The target is the UPF0225 protein CWE24_11280, or possibly one domain of it: MNKPVSKKCPCGGGKYAKCCEPFHTGTKLPRTPEELMRSRYSAYARGLTEYVRSSWHPSTLPEGLTLEDNPEWLQLQIIATGSHGNRGYVHFKAYFQVDDDIGVMEEQSHFVREQGRWYYLEGEVVDA

The starting binder is a nanobody of 119 residues: QVQLVESGGGLVQAGGSLRLSCGASGTISSFAILGWYRQASGKQRELVASINGDGTTNYADSVKGRFTISRDNAKNTVYLQMNSLKPEDTAVYYCKAAAFKGLRMYVYWGQGTQVTVSS

In silico complex, binder last:
């Protein structure tokens, strides 16, 4: 028996099939900035490049996006979220492993809703 | 785009000290991890020291107590203070940084600076 694929959602929201998988398969759309953020984190963790690309606002999407340098994502910690109208934010920490090093990145991500869909727009460093 | 430039290498007697500097340029949203690596002739590149975004440091066993990594955010610079140098510390030393756009990680390496420790 090969090692099974983890049933846990990378974002920490429970089982993948009931957490982020519906967003990744397209059976649901994220309704809030937090849902989008969790779904994007899980997509990065699972190497779902097309989901990352399609949920990124076109005005800021990097040309030729790939995840070949993607680290092993260990944990997502949502610190704060908010939205007003068609704009929103998520402040989070994400822990990752590269080789034998564990790192943390902390960002306030900004989101916009256009035509009923939330998109990741850009992020900014949150200084300690 | 991040550009890393190392300096401070050179020839030093065993027991001596050097301080390596790595200047970073460009705009990035965060430095998630900064590190120094070294590669001796004919050997694989190895981690020497790293410092992550929360300030936690990690050192190779061979340099613990002798080397200190630090950063100066105002100067956008990371340092490696190398004390009690030994001939086995001879290598090219490289600076490494990881930065993110979204959760896509970009890894940057400097060109390296030679450190030679004579007996």

The site combines a helical patch of the target (Met37, Tyr41, Tyr44), neighbouring strands (Trp73, Phe92, Phe96, Val98, Asp101, Met105, Glu107, Tyr120) and a loop running from Pro62 to Pro71. The nanobody meets it mainly through CDR3, with additional contacts from CDR1 and CDR2. Numbering is sequential along each chain and follows no antibody scheme. All structures and binding effects described here, however plausible, are computed and not measured. Each mutant is compared with the template, the best design up to that point.

The first mutant, p.Ser29Asn, alters a CDR1 residue with no lasting hold on the target. The edit is predicted to be tolerated, and the template is unchanged. Asparagine makes no steady contact either, which probably explains the indifference.

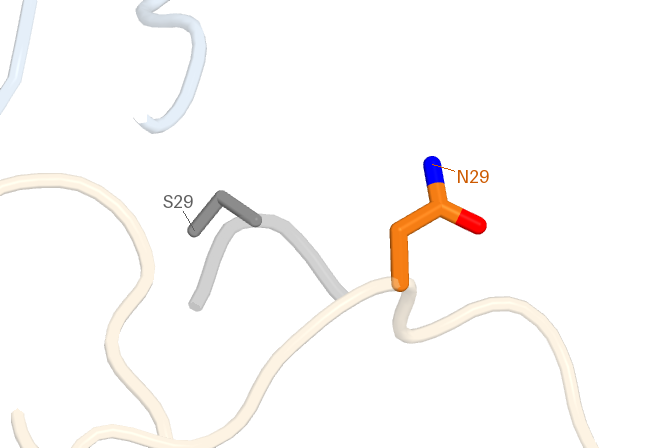
The p.Ser29Asn edit, with the old binder overlaid on the new pose and no target residue near enough to draw; close-ups show old side chains in gray, new ones in orange and target residues in blue. Dashes in these pictures mark polar contacts in a single prediction; the text goes by what most predictions agree on, which may be fewer bonds.

In p.Gly102Tyr, an aromatic ring is added to a CDR3 glycine whose backbone hydrogen-bonds to target Tyr120. This mutant ranks far worse. Its placement on the target is uncertain, so no new contacts can be trusted; the loop may need glycine's small size or conformational freedom here.

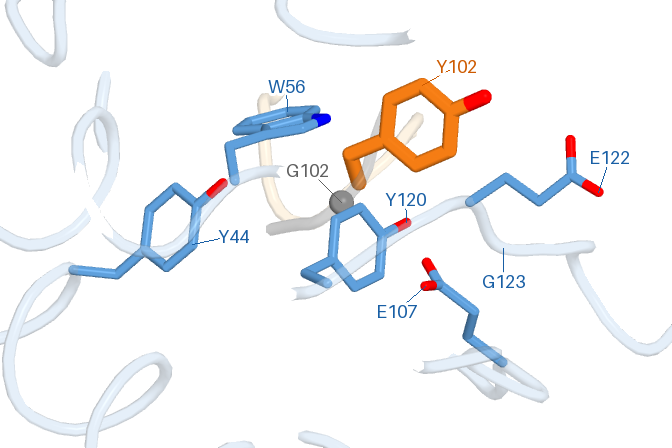
The p.Gly102Tyr edit beside target Tyr44, Trp56, Glu107 and Tyr120.

The edit p.Ala98Ile enlarges a CDR3 alanine that has no consistent partner. It is predicted to boost binding and becomes part of the template. Isoleucine reaches target Val98, plausibly burying hydrophobic surface that alanine leaves uncovered. Elsewhere, binder Gly102 gains a backbone hydrogen bond to target Glu107, while binder Lys101 loses its packing with target Pro62.

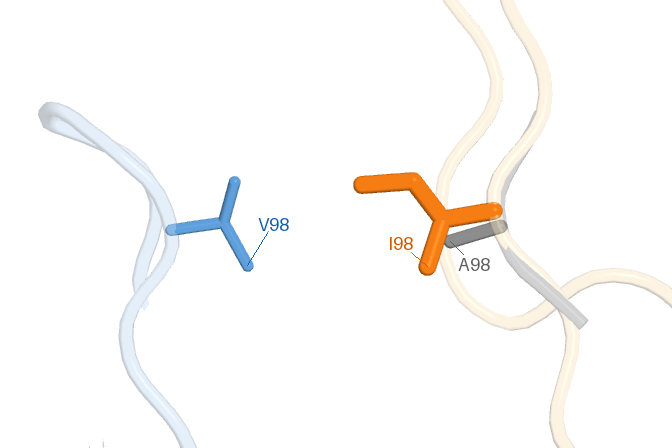
The p.Ala98Ile edit with target Val98.

Binder Met105, in CDR3, rests against target Asp69, Pro71 and Val98, and p.Met105Arg gives this position a charge. The edit is predicted to be highly damaging. Arginine keeps the first two contacts and hydrogen-bonds to the Asp69 backbone, but target Val98 loses both this residue and binder Ile98. Binder Arg104 also leaves target Tyr44, which gains a bond to the binder Gly102 backbone. The new polar contacts apparently fail to repay the lost hydrophobic packing.

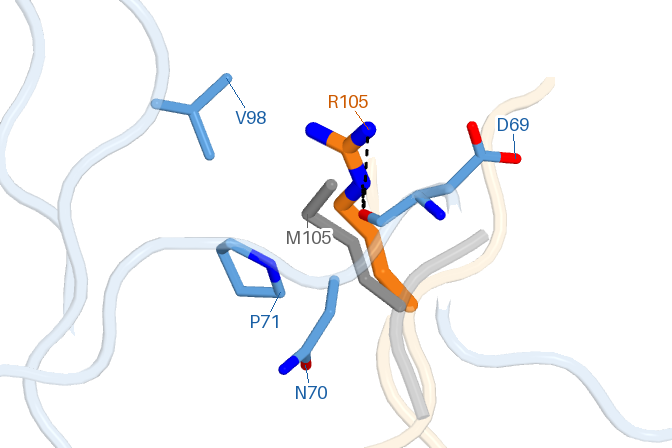
The p.Met105Arg edit with target Asp69, Asn70, Pro71 and Val98.

With p.Leu103Ile, an isomer replaces the CDR3 leucine nestled among target Met37, Tyr41, Tyr44, Trp73, Phe92 and Met105. The mutant ranks worse. Isoleucine retains the aromatic partners but loses both methionines, suggesting that a side chain branched nearer the backbone fills this pocket less completely.

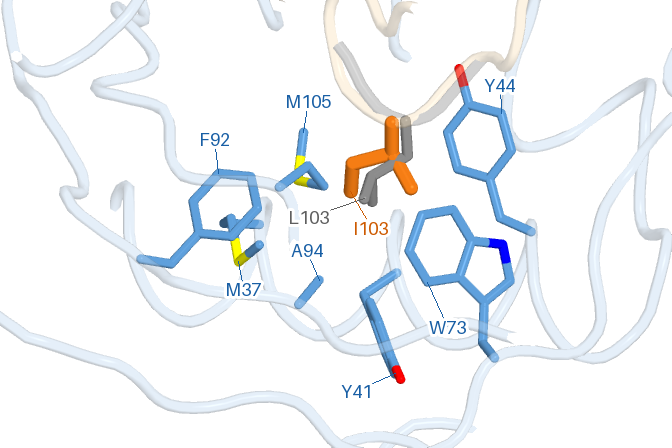
The p.Leu103Ile edit among target Met37, Tyr41, Tyr44, Trp73, Phe92 and Met105.

Next, p.Arg104Leu removes the charge from a CDR3 residue lying along target Tyr44 and Leu65. The ranking is about the same, so arginine stays. Leucine preserves both contacts and adds target Trp56 and Pro62. Nonpolar packing, which arginine's long stem can also supply, may be what this position contributes, though the extra contacts bring no evident gain.

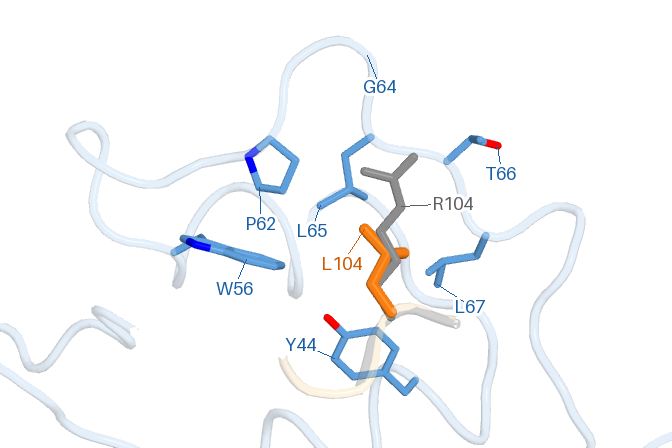
The p.Arg104Leu edit with target Tyr44, Trp56, Pro62 and Leu65.

The mutant p.Lys101Arg exchanges one basic residue for another where CDR3 only grazes target Trp56, Glu107 and Tyr120. The exchange is predicted to be neutral and is not adopted. Arginine brushes the same residues, along with target Thr60 and Pro62, and such glancing contacts probably count for little.

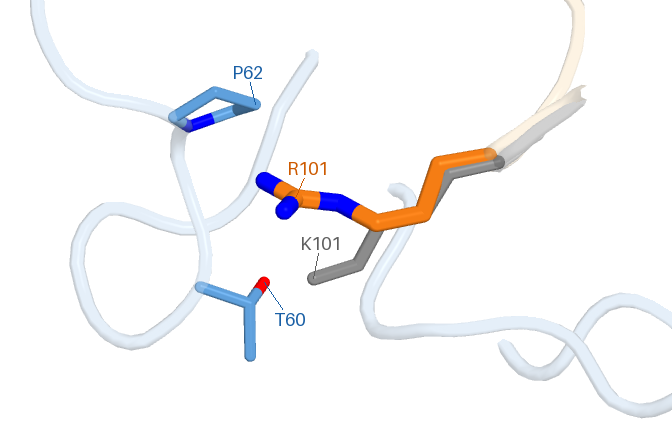
The p.Lys101Arg edit near target Thr60 and Pro62.

Two edits come together in p.Asp54Ser/p.Gly102Arg. Binder Asp54, in CDR2, has no steady partner, whereas the Gly102 backbone bonds to target Glu107 and Tyr120. The pair is predicted to diminish binding greatly. Ser54 remains unengaged. Arg102 lies against target Trp56 and Tyr120, with backbone bonds to Tyr44 and Glu107, while binder Leu103 loses target Met37. A large residue at 102 may unseat the neighbouring leucine, although neither edit is tested alone.

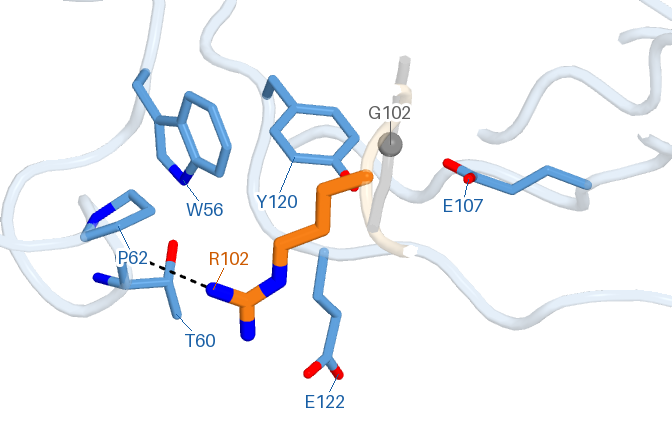
The p.Gly102Arg edit of this pair, with target Trp56, Glu107, Tyr120 and Glu122.

In p.Tyr106Glu, an acid replaces a CDR3 tyrosine that just skims target Pro62. This is predicted to be tolerated, without displacing the template. Glutamate finds no partner, as might be expected at the edge of the interface. Binder Ile98 picks up target Phe96, and binder Gly102 loses its bond to target Tyr120.

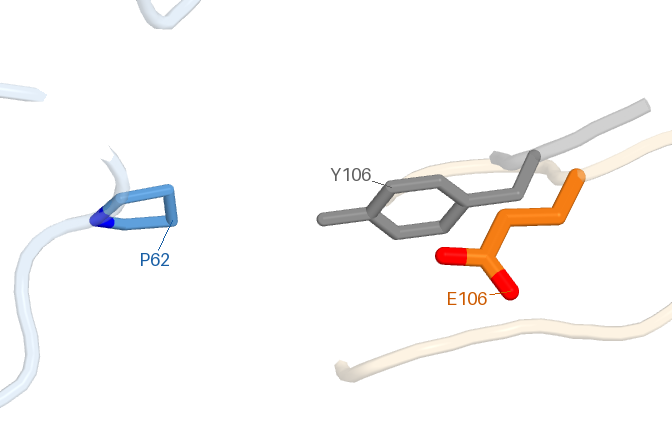
The p.Tyr106Glu edit near target Pro62.

Binder Lys96 forms a salt bridge with target Asp99 in the starting design, but in the template it only brushes Val98 and Asp99. Its replacement, p.Lys96Met, ranks about the same and is set aside. Methionine makes no lasting contact, and binder Arg104 slips from target Tyr44. The lysine's charge therefore seems dispensable in this background.

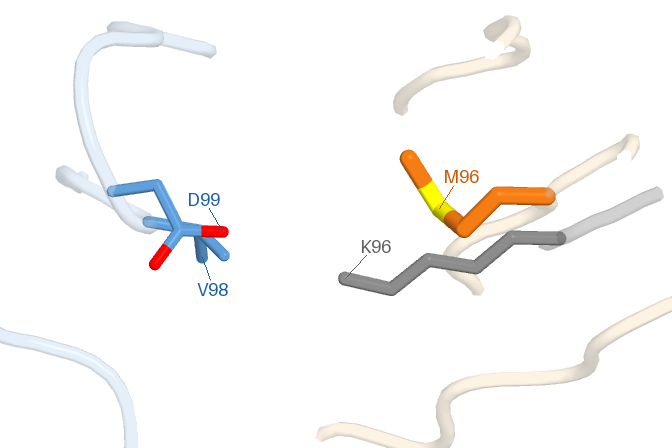
The p.Lys96Met edit near target Val98 and Asp99.

The CDR2 mutant p.Asn52Thr/p.Asp54Gln changes an asparagine that hydrogen-bonds to the backbone of target Ile102, together with the unengaged aspartate. The combination is predicted to be advantageous and becomes the template. Thr52 gives up the bond and meets Ile102 only lightly, while Gln54 settles against target Val104. Glutamine's extra reach may help, as may removing a negative charge near an acidic stretch of the target, but the credit cannot be divided between the edits.

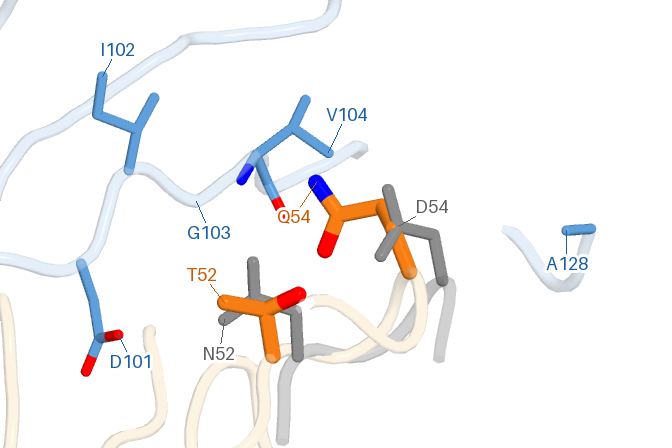
The p.Asn52Thr/p.Asp54Gln edits with target Asp101, Ile102, Gly103 and Val104.

On this template, p.Arg104Leu/p.Met105Arg alters the binder residue touching target Tyr44 and Leu65 and its neighbour touching Asp69, Pro71 and Val98. The mutant ranks worse. Leu104 again adds target Trp56 and Pro62, and Arg105 again bonds to the Asp69 backbone while losing Val98. Since the leucine alone was tolerated earlier, the arginine is the likelier cause.

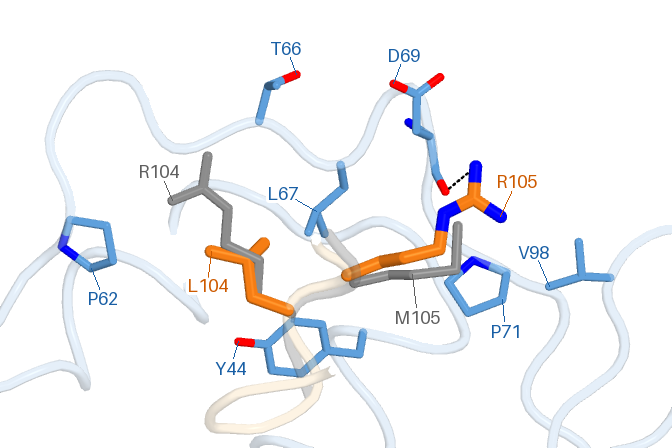
The p.Arg104Leu/p.Met105Arg edits with target Tyr44, Pro62, Asp69, Pro71 and Val98.

The following mutant carries p.Met105Arg alone, replacing the same methionine against target Asp69, Pro71 and Val98. It is predicted to diminish binding. Arginine forms its backbone bond to Asp69, and both it and binder Ile98 lose target Val98. Binder Ile33 now touches that valine, and binder Arg104 reaches target Trp56 and Pro62, evidently without compensating. This supports a need for an uncharged, hydrophobic residue at 105.

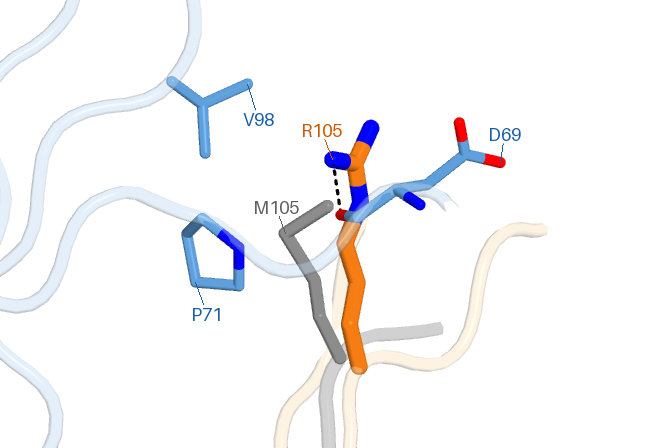
The p.Met105Arg edit with target Asp69, Pro71 and Val98.

In p.Gly102Tyr/p.Arg104Lys, the edits fall on the glycine, now bonded through its backbone to target Glu107, and the arginine beside target Tyr44 and Leu65. Together they are predicted to be damaging. Tyr102 leans on target Tyr120 and makes backbone bonds to Tyr44 and Glu107. Lys104 keeps Leu65, loses Tyr44 and bonds to the backbone of target Thr66. The contacts do not clearly explain the decline, although the earlier tyrosine mutant casts suspicion on position 102.

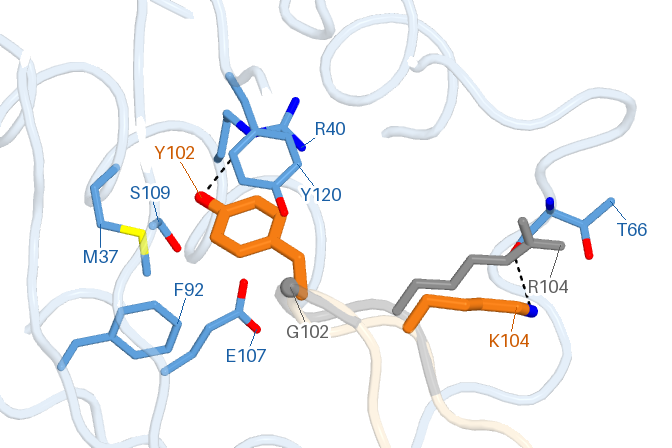
The p.Gly102Tyr/p.Arg104Lys edits with target Arg40, Thr66, Glu107 and Tyr120.

The mutant p.Lys101Arg/p.Gly102Arg replaces the lysine that grazes target Glu107 and Tyr120 and the glycine bonded to Glu107. It ranks far worse. Arg101 only skims Glu107, while Arg102 contacts target Trp56 and Tyr120 and makes backbone bonds to Tyr44 and Glu107. Binder Leu103 loses target Met37, and binder Met105 loses target Asp69 and Val98. As p.Lys101Arg alone was neutral on an earlier template, bulk at 102 probably disturbs the seating of the loop.

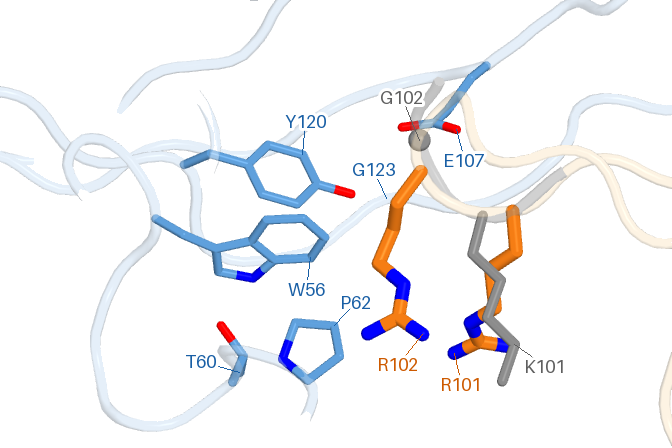
The p.Lys101Arg/p.Gly102Arg edits with target Trp56, Pro62, Glu107 and Tyr120.

The best design overall is p.Asn52Thr/p.Asp54Gln/p.Ala98Ile, which ranks far better than the starting nanobody and has a confidently predicted interface: QVQLVESGGGLVQAGGSLRLSCGASGTISSFAILGWYRQASGKQRELVASITGQGTTNYADSVKGRFTISRDNAKNTVYLQMNSLKPEDTAVYYCKAIAFKGLRMYVYWGQGTQVTVSS

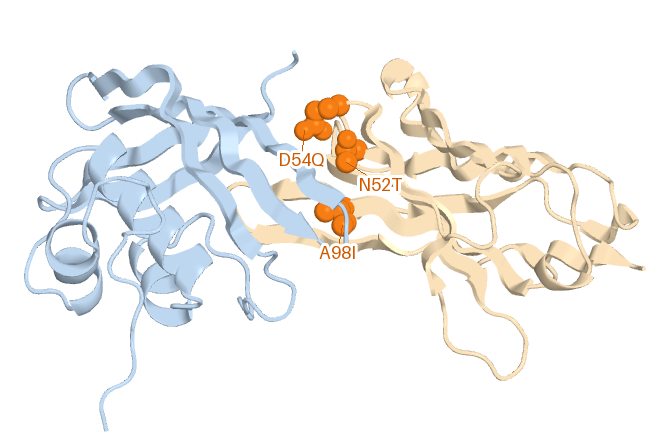
The final complex, with the target in pale blue, the binder in pale orange and side chains that differ from the start as orange spheres.

Against this target, the predictions favor a CDR3 that presents well-fitted hydrophobic side chains. Leucine at binder position 103 suits the pocket of target Met37, Tyr41, Tyr44, Trp73, Phe92 and Met105, and isoleucine at 98 and methionine at 105 cover target Val98. Binder Phe100, never edited, lies against target Pro71, Trp73, Phe96 and Met105. Position 102 is best left as glycine, with its backbone bonded to target Glu107, whereas 104 accepts arginine or leucine along target Tyr44 and Leu65.

Outside CDR3, the predictions favor Thr52 and Gln54 as a pair, with the glutamine against target Val104. The unedited binder residues Ala32 and Ile33 meet target Phe96, and Ser50 hydrogen-bonds to target Asp101. The edits tried at binder positions 29, 96, 101 and 106 make little difference on their own. What the predictions disfavor is bulk at 102, isoleucine at 103 and arginine at 105, even where the new residue brings additional hydrogen bonds.